Interviewer: The target is a bacterial response regulator receiver protein: MSRLLVVDDEANIRLLYSEELSDEGYSVETAATIAEAVEKLEQQAFDLAVLDIKLKNESGIELLQKIVKERHDMPVILCSAFSCYKDDFSAWLADSYVVKSGDMTELKEEIKRVLAKKAQRRAAGM

The starting minibinder is: SNLSPREERILKLIIEAVKELMKVKTREAYRDIVLKYLDKFDDGDDKEAFYFGAMELYKEEAAAQ

How does it sit?

Designer: Its second and third helices do most of the work. Binder Leu21, Val34, Tyr51, Ala54, Met55 and Tyr58 surround target Trp92, while Tyr51 and Phe52 cover a hydrophobic patch around target Ile61. Salt bridges line the edges. All structures and binding outcomes here come from computation, not measurement.

Interviewer: The first trial is D45F+E56V. Asp45 has no steady contact, and Glu56 grazes target Tyr85. Will the variant bind worse?

Designer: No, better, by prediction, so it becomes the baseline. Phe45 lies against target Asn57 and Glu58, and Val56 against Tyr85. Trading acids for nonpolar contacts probably helps.

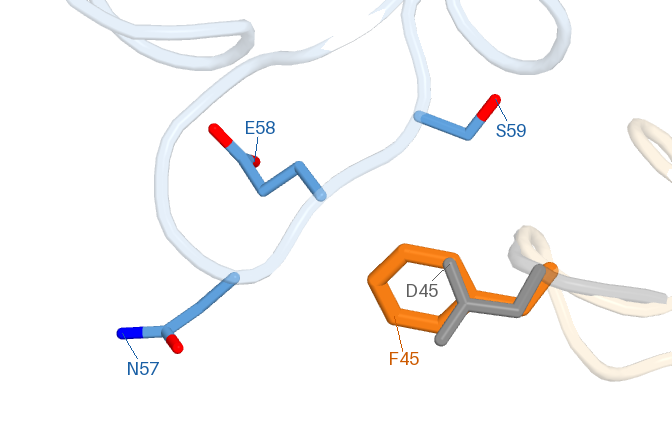
D45F beside target Asn57, Glu58 and Ser59, with the old side chain gray, the new orange and the target blue. Throughout, dashed lines are the polar contacts of just the one model drawn; the description keeps to bonds found in a majority of the models.

Interviewer: In G44V+Y58E, Gly44 skims target Ser59 and Glu62, and Tyr58 rests on Trp92. Weaker or stronger partner?

Designer: Much weaker, the prediction says. Val44 meets target Glu62, and Glu58 hydrogen-bonds to Trp92. That bond may be poor compensation for aromatic packing, or valine may crowd the interface.

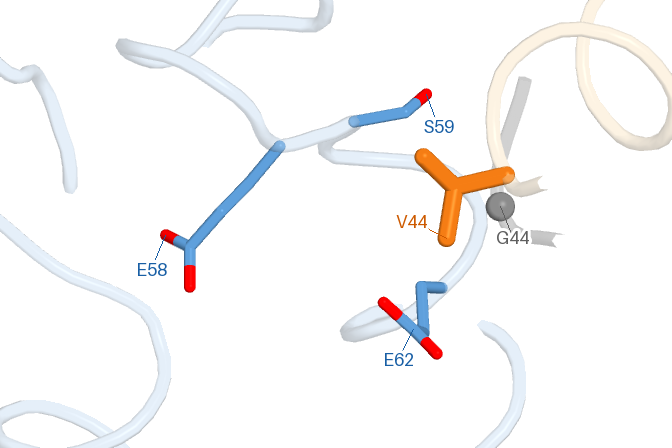
G44V near target Glu58, Ser59 and Glu62.

Interviewer: Is the binder improved by Y30L+F52N? Tyr30 touches target Trp92; Phe52 contacts Ile53, Ile61, Tyr85 and Tyr97.

Designer: It appears not; predicted binding worsens sharply. No reliable pose emerges, but a small polar asparagine plausibly suits that hydrophobic patch poorly.

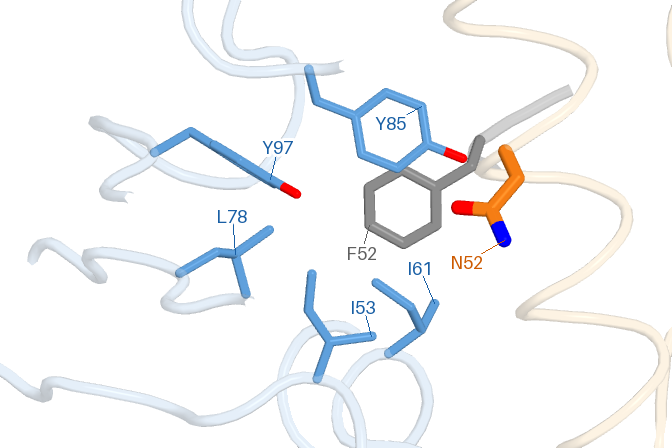
F52N overlaid on the earlier pose, among target Ile53, Ile61, Tyr85 and Tyr97.

Interviewer: Take I15K+Y30K+K59V. Ile15 makes no lasting contact, Tyr30 touches target Trp92, and Lys59 brushes Asp87 and Asp88. True or false: this favors binding.

Designer: True, as modelled, and all three carry forward. Lys15 stays off the target, Lys30 keeps the Trp92 contact, and Val59 reaches Phe89. That nonpolar pairing may help, as may new bonds from binder Arg27 to the target backbone.

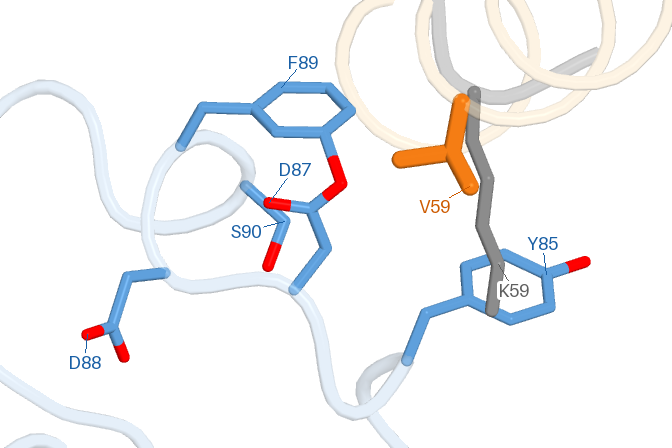
K59V near target Asp87, Asp88 and Phe89.

Interviewer: Next, R27L+V34I+L35W. Arg27 bonds to the target backbone and Asp95, Val34 touches Trp92 and Leu93, and Leu35 meets Val68, Lys69 and Leu93. Will it bind worse?

Designer: Yes, far worse, it is predicted. The variant cannot be placed confidently. Enlarging two neighboring interface residues might overfill the space around target Leu93.

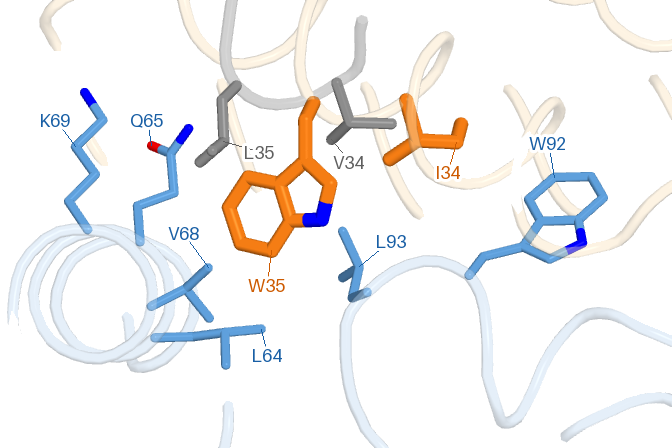
L35W and V34I near target Val68, Lys69, Trp92 and Leu93.

Interviewer: With K47E+E60D, Lys47 hydrogen-bonds to target Gln65, and Glu60 has no regular partner. Weaker or stronger?

Designer: Far weaker, computationally, with no trustworthy pose. Losing the lysine's bond may matter, and glutamate could repel the nearby target Glu62.

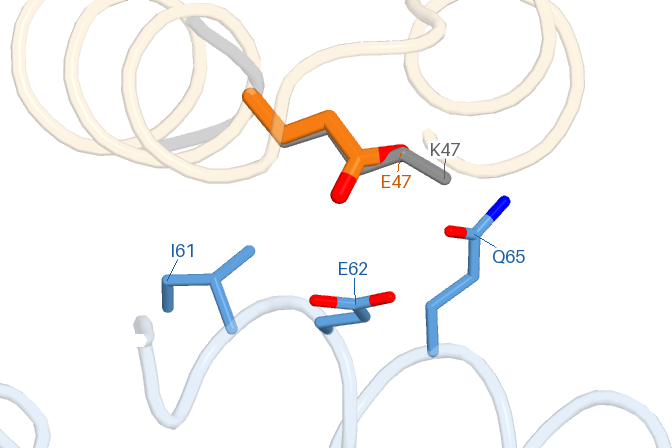
K47E overlaid on the earlier pose, near target Glu62 and Gln65.

Interviewer: Does R27N+L35W improve it? Arg27 again starts on the target backbone and Asp95, and Leu35 on Val68, Lys69 and Leu93.

Designer: Apparently not; expected binding falls steeply. Asn27 bonds to target Asp88 and Ser90. Trp35 keeps leucine's partners and adds Gln65, but binder Lys30 and Arg31 each lose a contact. Both tryptophan variants fare badly, suggesting excess bulk, though both also replace Arg27.

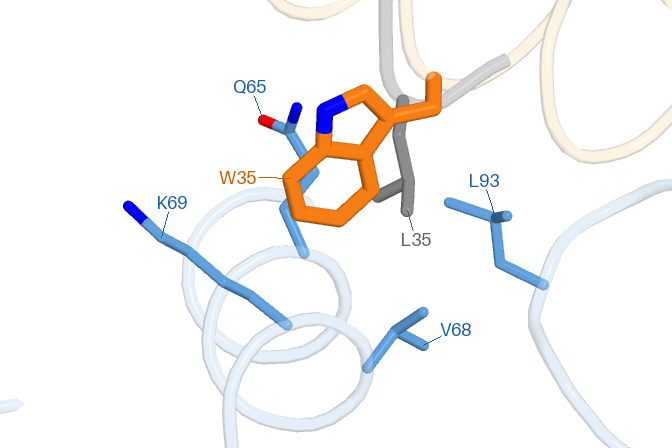
L35W against target Gln65, Val68, Lys69 and Leu93.

Interviewer: Phe52 now covers target Ile53 and Ile61, and Met55 touches Trp92. True or false: F52A+M55L favors binding.

Designer: False; it is predicted to disfavor binding. Leu55 still meets target Trp92, but Ala52 only grazes Phe82, probably leaving the isoleucines underpacked.

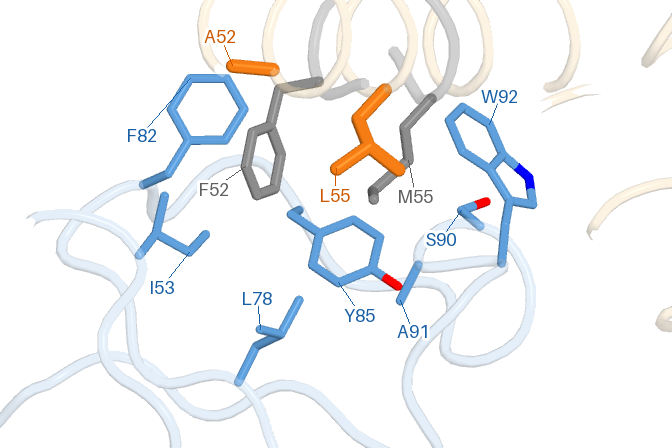
M55L and F52A near target Ile53, Phe82 and Trp92.

Interviewer: In L21Q+F45L+V59I, Leu21 contacts target Trp92, Phe45 contacts Asn57 and Glu58, and Val59 contacts Phe89. Is binding going to be worse?

Designer: Yes, worse in the model. Gln21 stays on target Trp92, but Leu45 hardly reaches the target, Ile59 loses Phe89, and binder Arg27 loses several bonds. Shape seems to count as well as hydrophobicity.

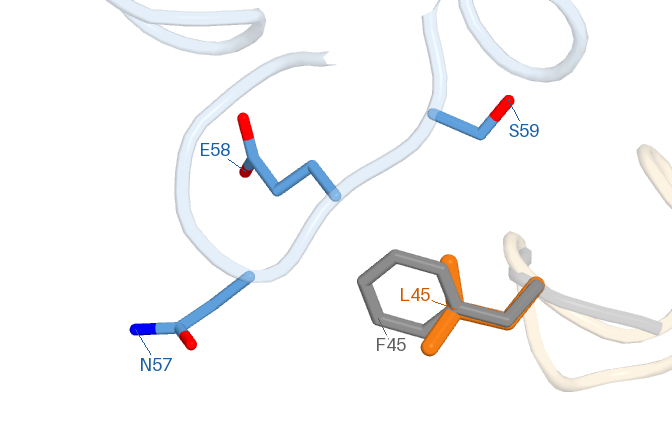
F45L beside target Asn57, Glu58 and Ser59.

Interviewer: K47L+F52I replaces the lysine bonded to target Gln65 and the ring on Ile53 and Ile61. Weaker or stronger?

Designer: The prediction is much weaker. Leu47 touches target Ile61 but cannot make the side-chain hydrogen bond. Ile52 meets Ile53 and Phe82, leaving Ile61. The new packing apparently cannot replace what is lost.

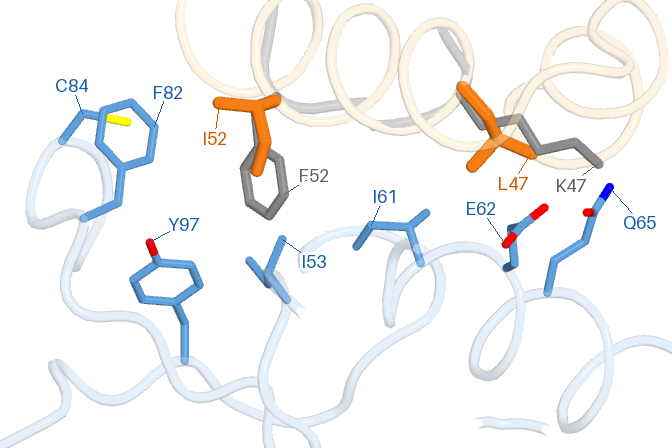
F52I and K47L near target Ile53, Ile61, Gln65 and Phe82.

Interviewer: Is the binder improved by R27V+A54G? Arg27 bonds to the backbone of target Trp92, Leu93 and Ala94 and pairs with Asp95. Ala54 touches Trp92.

Designer: It appears so in the predictions, making this the baseline. Val27 rests on target Ser90, and Gly54 scarcely touches Trp92. Binder Lys30 and Arg31 settle against Ala91, and Arg31 gains a bond to Ser90's backbone. The smaller residues may let this target loop seat differently.

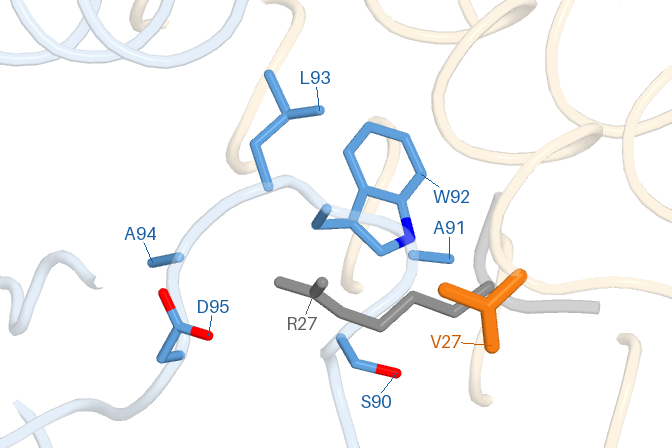
R27V beside the target stretch from Ser90 to Asp95.

Interviewer: Lys12 has no stable contact, and Val27 sits on target Ser90. True or false: K12R+V27R favors binding.

Designer: False; computed binding suffers greatly. Arg12 stays off the target. Arg27 bonds to the backbone of target Ser90, while binder Arg31 loses that bond and both it and Lys30 leave Ala91. The two arginines may compete for the loop.

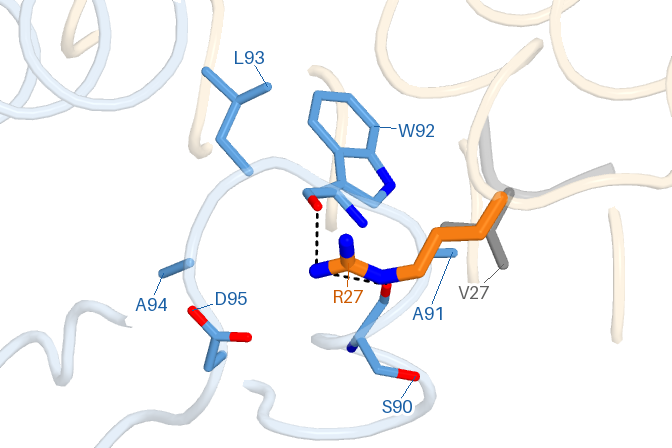
V27R near target Ser90, Ala91 and Asp95.

Interviewer: For M55N+Y58F, Met55 spans target Phe89, Trp92 and Tyr97, and Tyr58 lies on Trp92. Will it bind worse?

Designer: Yes, worse is the prediction. Both replacements touch target Trp92, but Asn55 misses the other rings, and binder Tyr51 and Val59 lose Tyr97 and Phe89, respectively. Methionine's flexible nonpolar length probably suits this aromatic cluster.

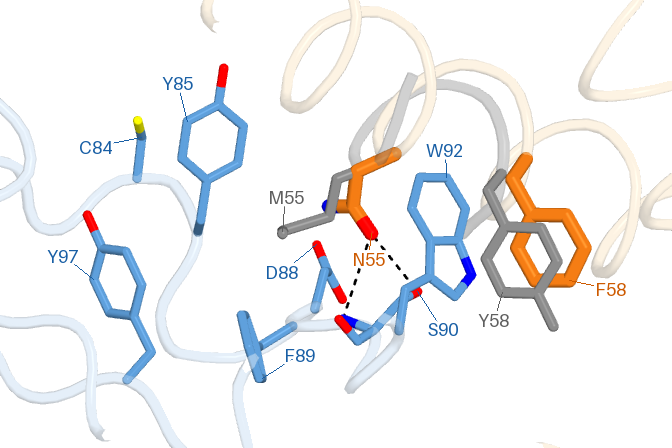
M55N and Y58F near target Phe89, Trp92 and Tyr97.

Interviewer: In L38N+F52Y, Leu38 leans on target Gln65, and Phe52 on Ile53 and Ile61. Weaker or stronger?

Designer: Predicted to be far weaker, without a dependable pose. Both changes add polarity where nonpolar side chains packed, and burying it could be costly.

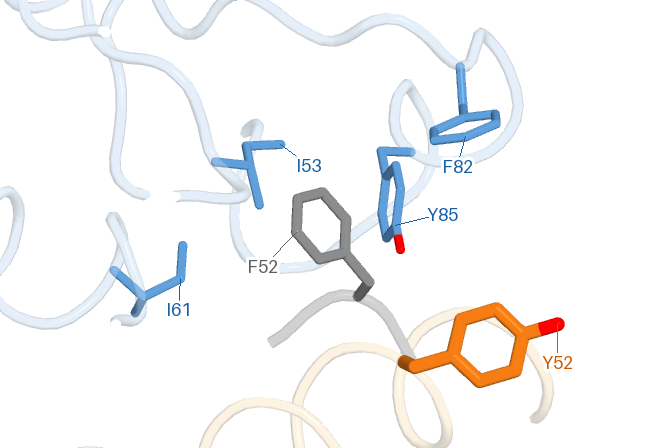
F52Y near target Ile53, Ile61, Phe82 and Tyr85.

Interviewer: Does K30A+Y51V improve things? Lys30 touches target Ala91. Tyr51 contacts Ile61, Leu64, Leu78 and Trp92, and hydrogen-bonds to Tyr97 and Trp92's backbone.

Designer: It appears not; modelled binding worsens. Ala30 keeps target Ala91, but Val51 retains only Ile61 and Trp92. It likely lacks the reach for this pocket, and has no hydroxyl for bonding.

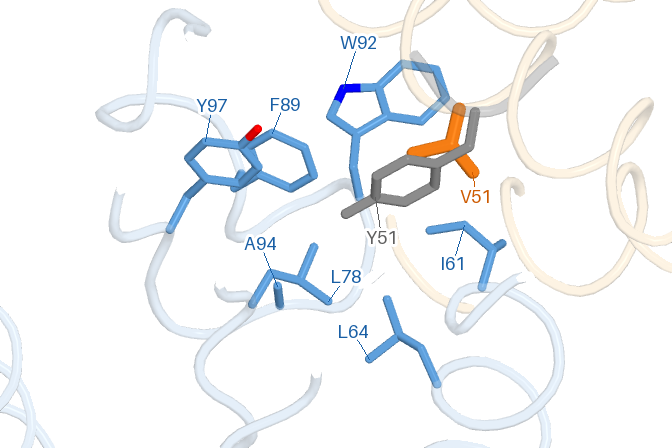
Y51V among target Ile61, Leu64, Leu78, Trp92 and Tyr97.

Interviewer: Arg31 bonds to the backbone of target Ser90 and Leu93 and touches Ala91. Phe45 covers Asn57 and Glu58, and Tyr58 meets Trp92. True or false: R31Q+F45D+Y58F favors binding.

Designer: False; predicted binding drops heavily. Phe58 keeps target Trp92. Gln31 touches Leu93 and bonds to Trp92's backbone instead, Asp45 merely brushes Lys54, and binder Tyr51 loses both hydrogen bonds. The grip probably loosens at several sites.

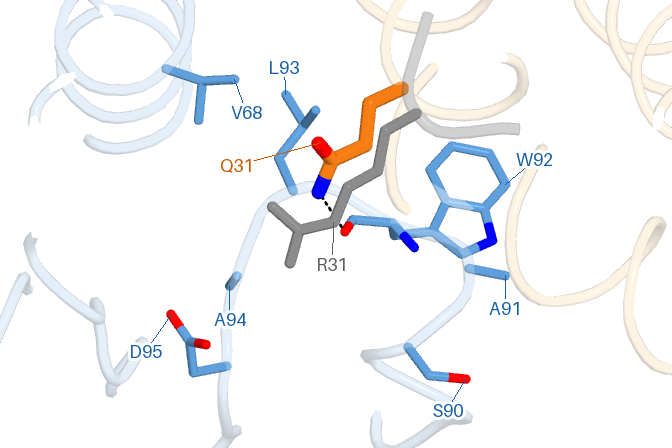
R31Q beside target Ser90, Ala91, Trp92 and Leu93.

Interviewer: Which design comes out best?

Designer: The one carrying I15K+R27V+Y30K+D45F+A54G+E56V+K59V. It has a confidently modelled interface and is predicted to bind far better than the start: SNLSPREERILKLIKEAVKELMKVKTVEAKRDIVLKYLDKFDDGFDKEAFYFGGMVLYVEEAAAQ

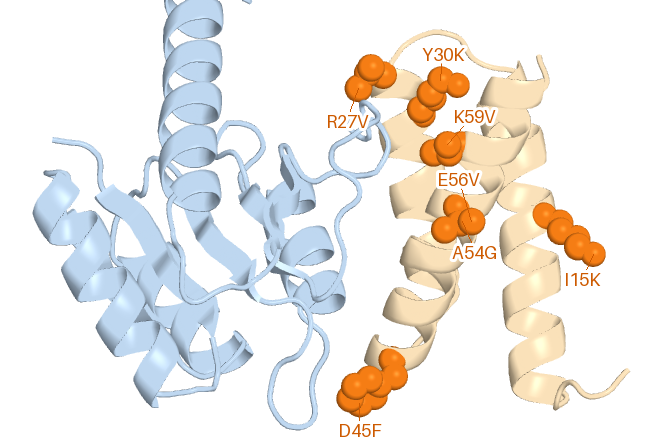
The final complex, target pale blue and binder pale orange, with changed side chains as orange spheres.

Interviewer: What does this target want from a binder?

Designer: Every trial combines changes, so individual preferences are inferences. The predictions favor an aromatic core: binder Tyr51 reaching target Leu64 and Leu78 while hydrogen-bonding, and Phe52 covering Ile53 and Ile61. They favor binder Leu21, Val34, Met55 and Tyr58 around target Trp92, Val59 on Phe89, and Phe45 on Asn57 and Glu58.

At the rim, they favor a compact valine at binder position 27, with Arg31 bonding to the target backbone. The best design also keeps binder Lys47 and Asp39 bonded to target Gln65, with salt bridges from Asp39 to target Lys69 and Glu48 to target Lys54.

On the binder, they argue against shrinking or adding polarity to the core, replacing Phe52 even conservatively, putting tryptophan at 35, or placing acids at 45, 47 or 58.